Mutating a nanobody against acylphosphatase

The starting design is a nanobody that sits against the strands of acylphosphatase and an adjoining loop, using all three CDRs and part of its framework.

Target sequence: MDTRVHIFVLGKVQGVFFRSSTKDKAKELSLSGWVRNLDDGRVEAVFEGEKEAVDKMVEWCKVGPENAKVTKVEVVAEDPKGDFKGFFLRR

Starting nanobody: EVQLVESGGGLVQPGGSLTLSCAASGFTIINDALAWYRQAPGKKRELVAYIDKDGFTLYMKSVKGRFTISRDNAKNSVYLQMNSLRAEDTAVYYCAAFDTTRPADYWGQGTLVTVSS

Predicted starting complex, target first:
């Protein structure tokens, strides 16, 4: 029962180790996908895996690492594709 | 009743300026993060500008330097000053309010901006 979500994180979320912390948490939860910084200051990510793990990952993103100030996480559900080989940082 | 009501949209020539206003009622914006989004026909809604309760701002790349978001907590309002308008800025503009202590976000109904000669 895999789930895939595409998320956007708003707030003070760049320059606070958000991407590396997201990678660490996603690996802990056995999720695949990726995370990146957007030019407008948001963080963008895709997570795919077990529904419960994806739900936990999204809840973690609402808080983020210690120095982040997350104000909104936008979540878009997508059909799972199984096309990721692990979790990685994008540009 | 909670409302966000946008105004100030209209038809403007390329290179022109508009100021959008968004008045909140039924709640105070003092603890909210506020944003303007836009949606052009056939396109996904996209973030245009963002301002948090402390005045920290974010802008989409294509509007940075041309648009300015501001808030006036005493008037319970958020504004978008749009300068040097281009045809690609044509869209319905929505204001939104986010608060981490609320389960729901608040959204306005939108105001149309058309940039055309």
């Amino acid at each position: 029962m895999d789930t895939r979500v595409h998320i956007f994180v708003l707030g003070k979320v760049q320059g606070v180790f958000f991407r590396s912390s997201t990678k660490d948490k996603a690996k802990e939860l056995s999720l695949s996908g990726w995370v990146r910084n957007l030019d407008d200051g948001r963080v963008e990510a895709v997570f795919e895996g077990e529904k419960e793990a994806v739900d936990k990952m999204v809840e973690w993103c609402k808080v983020g690492p210690e120095n982040a100030k997350v104000t909104k996480v936008e979540v878009v559900a997508e059909d799972p594709k199984g096309d990721f080989k692990g979790f990685f940082l994008r540009r | 009743e909670v409302q966000l009501v946008e105004s100030g949209g209209g038809l403007v020539q390329p290179g022109g300026s508009l100021t959008l206003s968004c008045a909140a009622s039924g709640f105070t914006i003092i603890n909210d993060a506020l944003a303007w989004y836009r949606q052009a026909p056939g396109k996904k809604r996209e973030l245009v500008a963002y301002i948090d309760k402390d005045g920290f701002t974010l802008y989409m790349k294509s509007v940075k330097g041309r648009f300015t978001i501001s808030r006036d907590n005493a008037k319970n309002s958020v504004y978008l000053q749009m300068n040097s308008l281009r045809a690609e800025d044509t869209a319905v503009y929505y204001c939104a309010a986010f608060d981490t202590t609320r389960p729901a976000d608040y959204w306005g109904q939108g105001t149309l901006v058309t940039v055309s000669s």

Numbering runs sequentially along each chain, without an antibody scheme. The binder's A33, Y50 and T100 gather around target T71, while its Y50 and F98 share target L10. Binder F56, L58 and L47 rest on target K12, G41 and R42, respectively. Salt bridges join binder D105 to target K72 and binder K61 to target D39, and binder Y37 hydrogen-bonds to target E74.

All structures and effects on binding here are computed, not measured. Each variant is built on the template, meaning the best design so far.

1. We begin with A to F at position 33, in CDR1, where alanine lies against target T71. Versus the template, this variant is predicted to be a much weaker binder. It finds no reliable pose, perhaps because there is no room for a ring.

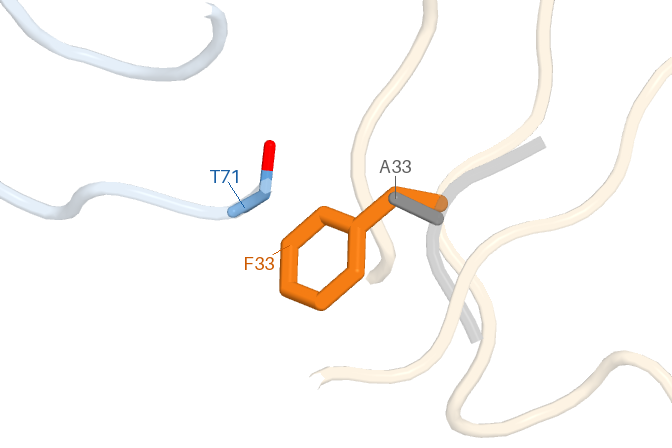
A to F at position 33 beside target T71, with the old side chain gray, the new one orange and the target blue. These views use one predicted model apiece and draw its polar contacts as dashes; the description keeps to bonds found in a majority of the models.

2. Next is D to N at position 99, a CDR3 residue with no lasting target contact. With this mutation, binding is expected to improve, and the variant becomes the template. Asparagine makes no lasting contact either, so the contacts leave the gain unexplained.

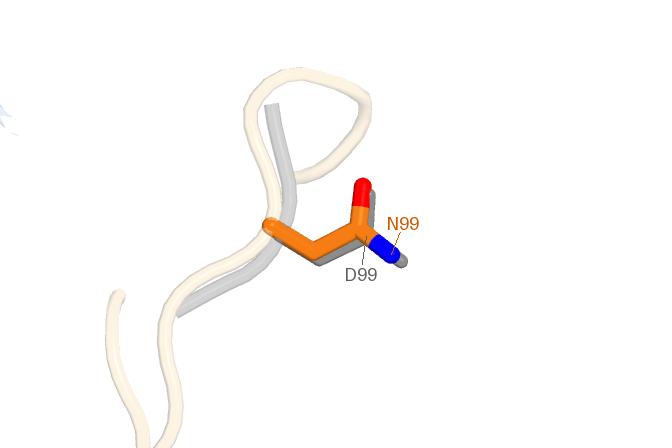
D to N at position 99, with no target residue near enough to draw.

3. Y to L at position 50 replaces a CDR2 ring that covers target L10 and G11 and hydrogen-bonds to T71. The predicted effect is weaker binding. Of those partners leucine keeps only L10, and new contacts from binder L47 and F56 apparently cannot make up for the ring.

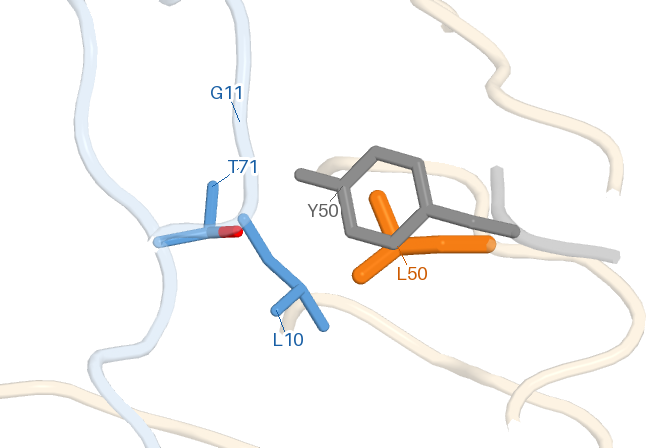
Y to L at position 50, with target L10, G11 and T71.

4. This variant combines A to G at position 33, Y to F at position 50 and F to Y at position 56. The old residues together touch target L10, G11, K12 and T71. It is predicted to bind more strongly than the template, and all three mutations are carried forward. G33 only grazes target T71, F50 packs against target L10, G11 and T71, and Y56 spans target G11 and K12. Binder D54 gains a salt bridge to target K69, while binder Y37 and K61 lose their polar links. Better ring packing may outweigh those losses, but no single mutation can take the credit.

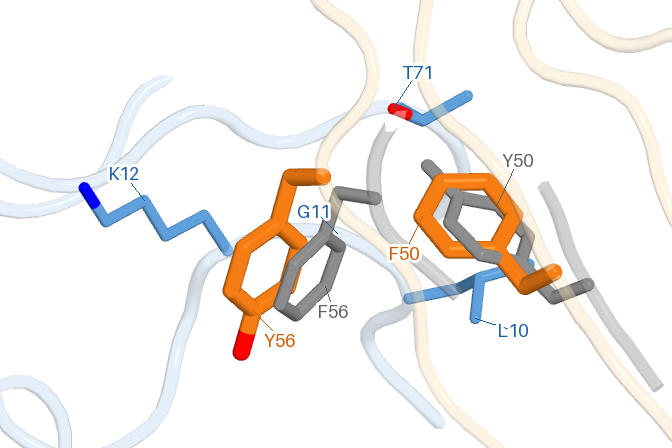
Y to F at position 50 and F to Y at position 56, with target L10, G11, K12 and T71.

5. T to V at position 100 swaps a hydroxyl for a methyl in a CDR3 residue resting on target T71. Binding is expected to improve, making this the new template. Valine contacts target K62, V70 and T71, and its backbone hydrogen-bonds to that of T71. A fully nonpolar side chain probably settles better into this patch.

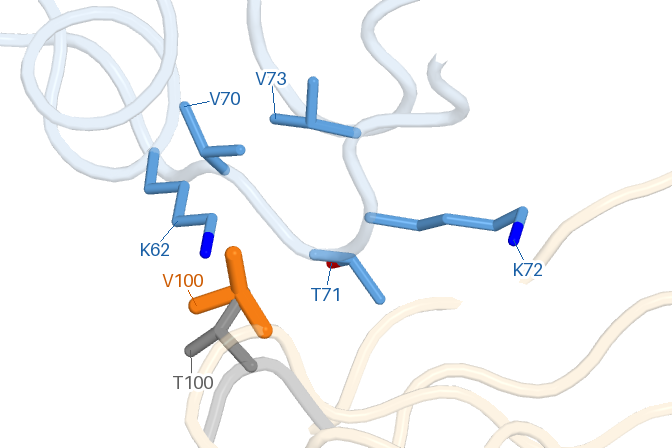
T to V at position 100, with target K62 and V70 through V73.

6. Here we have F to L at position 50, F to H at position 98 and N to L at position 99. The two rings cover target L10, G11, T71 and K72, and the asparagine brushes T71. The computed effect is much weaker binding. No dependable pose emerges; losing both phenyl rings from target L10 is a plausible cause.

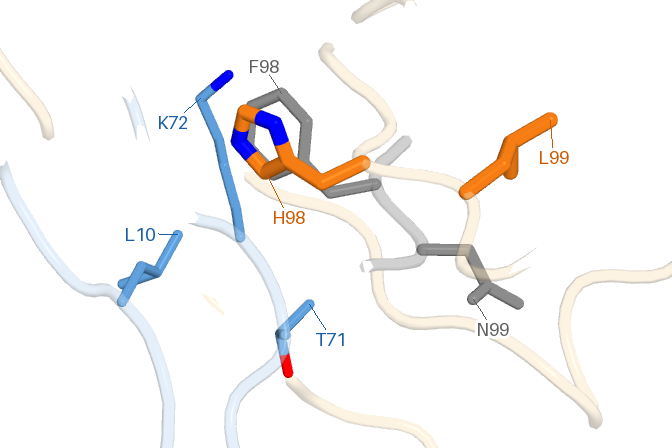
F to H at position 98 and N to L at position 99, overlaid on the template's pose near target L10, T71 and K72.

7. L to K at position 58 changes the CDR2 residue lying on target G41. Versus the template, this is predicted to be a far weaker binder. Lysine only skims target Q14, D40 and G41, and binder Y56 loses target G11. Despite the nearby aspartate, the site seems to prefer nonpolar packing to a charge.

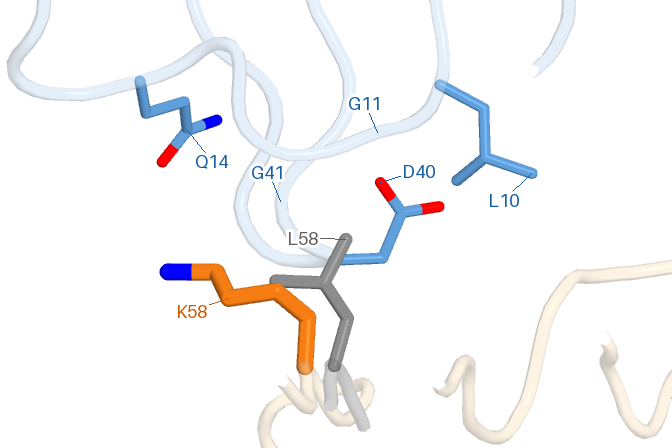
L to K at position 58, with target Q14, D40 and G41.

8. V to L at position 100 lengthens the side chain that meets target K62, V70 and T71. Binding is expected to be essentially untouched, and the template keeps valine. Leucine reaches the same three residues without the backbone hydrogen bond, suggesting that the bond is dispensable when packing holds.

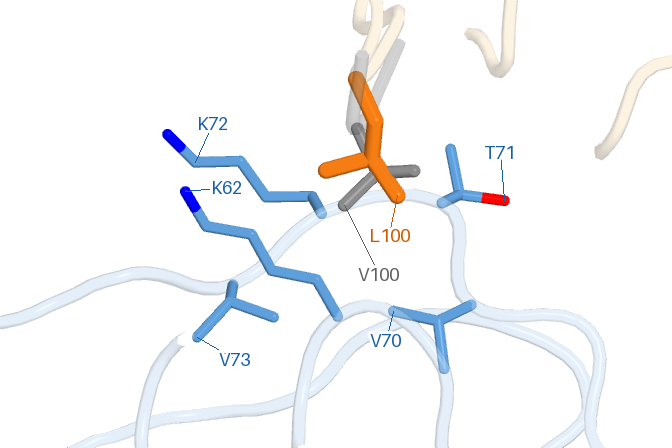
V to L at position 100, with target K62 and V70 through V73.

9. Now take G to K at position 33, F to Y at position 98 and D to S at position 105. The glycine grazes target T71, the ring lies on target L10 and K72, and the aspartate pairs with that lysine. The predicted effect is a large loss of binding. No pose is trustworthy. Crowding at position 33 and removal of the salt bridge could both contribute.

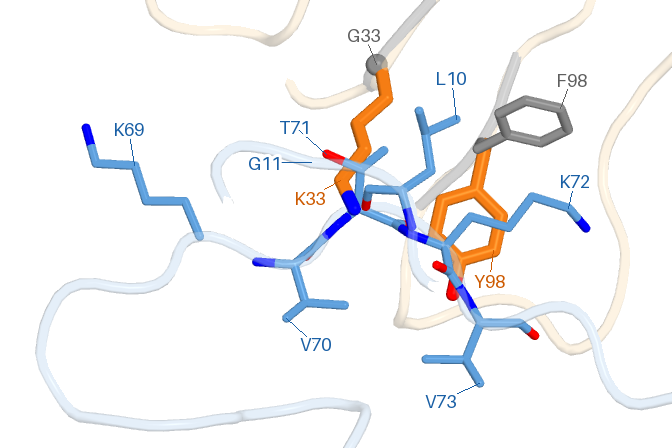
F to Y at position 98 and G to K at position 33, overlaid on the template's pose near target L10, G11 and K69 through V73.

10. This variant carries F to I at position 50, N to H at position 99 and V to L at position 100. All three old residues border target T71, with F50 also on target L10 and G11, and V100 on target K62 and V70. It is predicted to bind far more weakly than the template. I50 misses target G11, H99 has no stable partner, L100 misses target K62, and binder F98 leaves target L10. Since L100 alone is tolerated, suspicion falls on the other mutations or the combination.

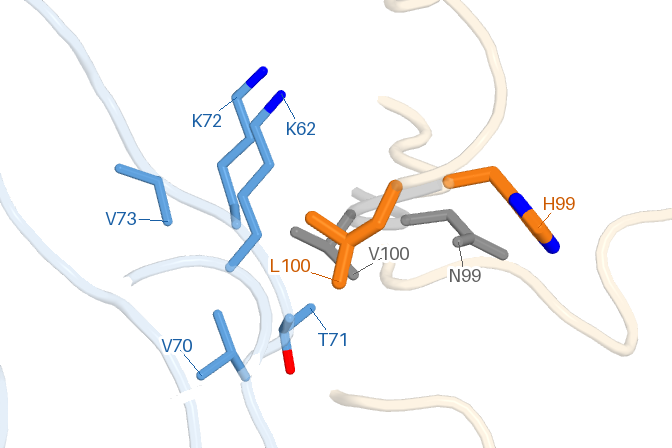
V to L at position 100 and N to H at position 99, with target K62 and V70 through V73.

11. D to N at position 105 neutralizes the CDR3 partner of target K72. Binding is expected to be severely compromised. Asparagine hardly reaches the lysine, and binder Y56 loses target G11. With side-chain size nearly unchanged, the charge is probably what matters.

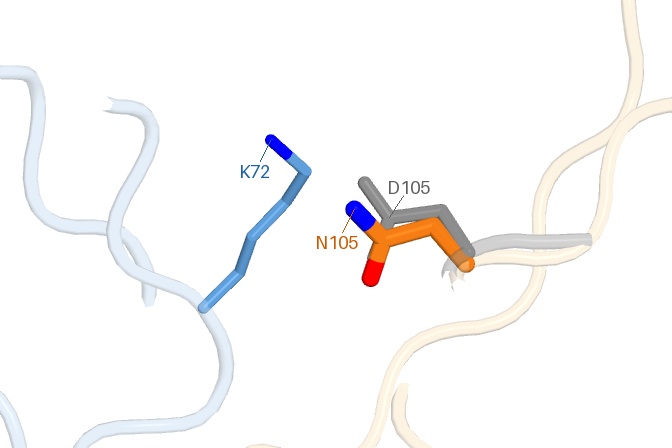
D to N at position 105, with target K72.

12. V to S at position 100 puts a small polar residue where valine meets target K62, V70 and T71. The modelled effect is much weaker binding. Serine just brushes target T71 and lacks the backbone hydrogen bond, which fits a need for nonpolar bulk here.

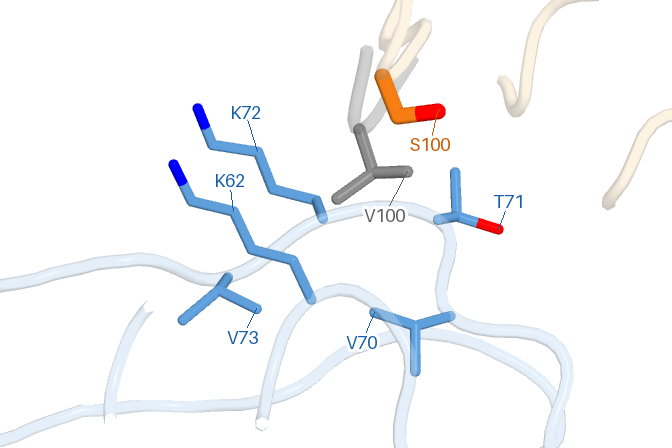
V to S at position 100, with target K62 and V70 through V73.

13. Y to E at position 56 replaces the ring lying over target G11 and K12. Versus the template, this is predicted to be a much weaker binder. Glutamate holds no contact, even with the lysine, so this surface seems to want a flat ring more than an opposite charge.

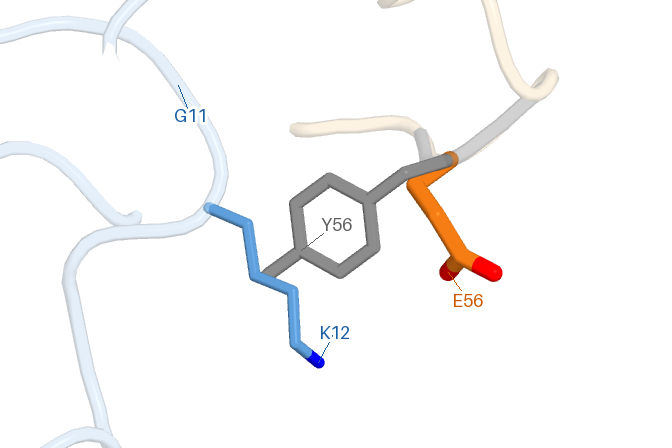
Y to E at position 56, with target G11 and K12.

14. Two reversions, G to A at position 33 and F to Y at position 50, come with L to N at position 58. The old residues touch target L10, G11, G41 and T71. Binding is expected to suffer greatly. A33 and Y50 recover their earlier contacts and N58 still meets target G41, but binder Y56 loses target G11, and binder V100 loses target K62 and V70. Those indirect losses may be responsible, though we cannot assign them to one mutation.

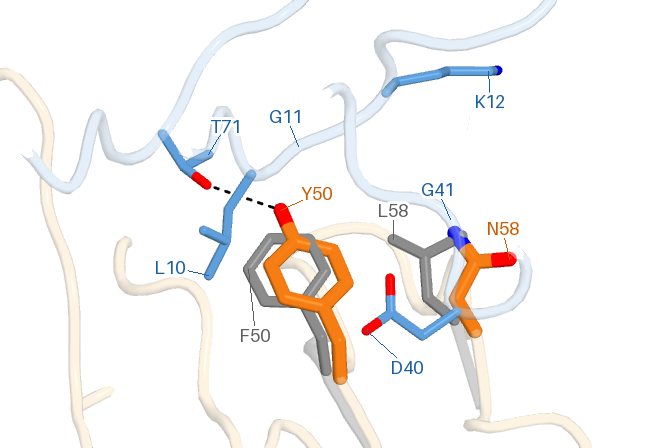
F to Y at position 50 and L to N at position 58, with target L10, G11, G41 and T71.

15. V to I at position 100 adds one carbon to the residue on target K62, V70 and T71. Predicted binding gets neither appreciably stronger nor weaker, so valine stays. Isoleucine keeps the backbone hydrogen bond and trades target V70 for K72. The patch apparently accepts several branched aliphatic shapes.

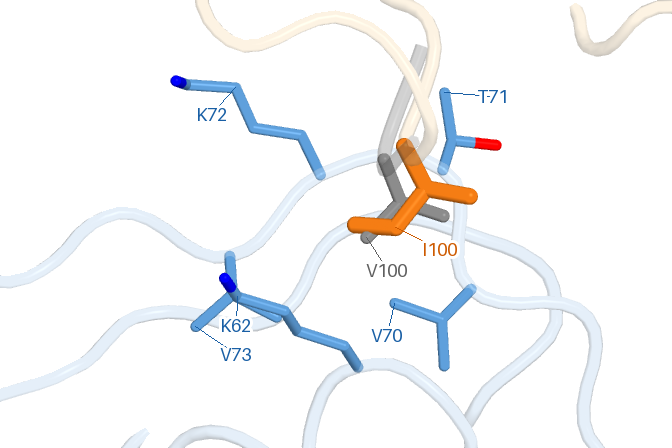
V to I at position 100, with target K62 and V70 through V73.

16. F to E at position 98 substitutes an acid for the ring on target L10 and K72. This variant is predicted to bind far more weakly than the template. The nanobody adopts a different pose, with glutamate against target G15 and F17, hydrogen-bonded to the backbone of V16 and F17, and paired with R19. The ring probably helps anchor the original pose.

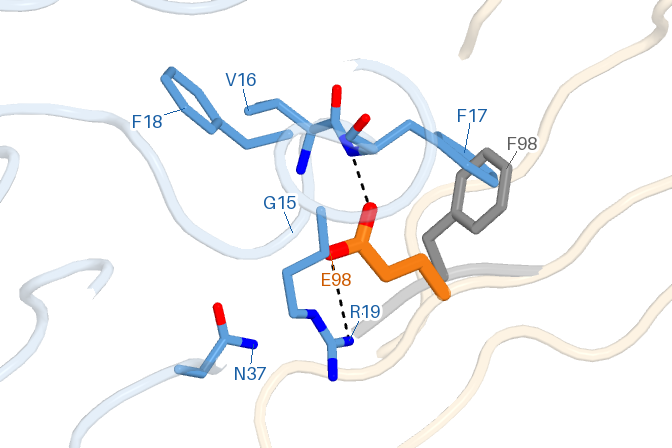
F to E at position 98, with the old binder overlaid on the new pose near target G15 through R19 and N37.

17. Consider F to L at position 50, N to S at position 99 and V to L at position 100. The old residues flank target T71 and extend to its L10, G11, K62 and V70. Binding is expected to be badly compromised. L100 keeps valine's packing partners, but S99 makes no stable contact, L50 misses target G11, and binder F98 leaves target L10. Losing the ring at position 50 is again a likely contributor.

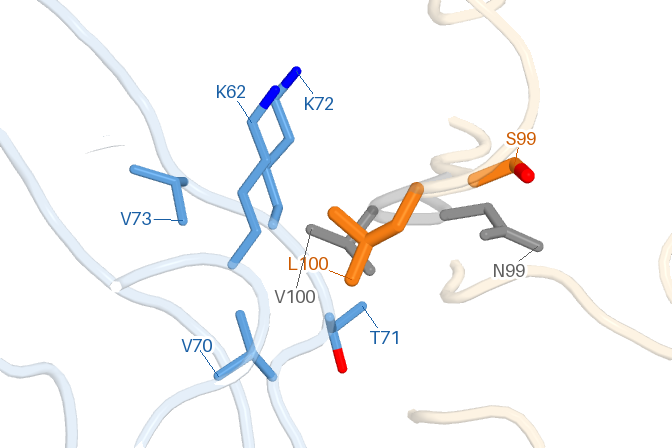
V to L at position 100 and N to S at position 99, with target K62 and V70 through V73.

The best design overall is variant 5, which carries G33, F50, Y56, N99 and V100. It has a confidently modelled interface and is predicted to bind far more strongly than the starting nanobody.

Final sequence: EVQLVESGGGLVQPGGSLTLSCAASGFTIINDGLAWYRQAPGKKRELVAFIDKDGYTLYMKSVKGRFTISRDNAKNSVYLQMNSLRAEDTAVYYCAAFNVTRPADYWGQGTLVTVSS

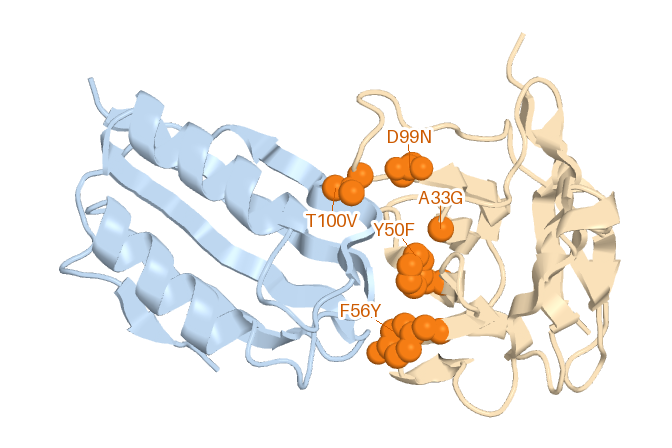
The final complex, with the target pale blue, the binder pale orange and side chains that differ from the start as orange spheres.

Against this target, the predictions favor aromatic rings at binder positions 50, 56 and 98, covering target L10 through K12, T71 and K72. They favor valine, leucine or isoleucine at position 100, aspartate at 105 to pair with target K72, and leucine at 58 against target G41. Binder L47 and D54 complete the interface at target R42 and K69, though neither is tested by mutation. Position 33 seems best kept small, and asparagine is preferred to aspartate at 99. The changes to avoid, by these predictions, are bulk at 33, an aliphatic residue at 50, a charge at 56, 58 or 98, a small polar residue at 100, and loss of the acid at 105.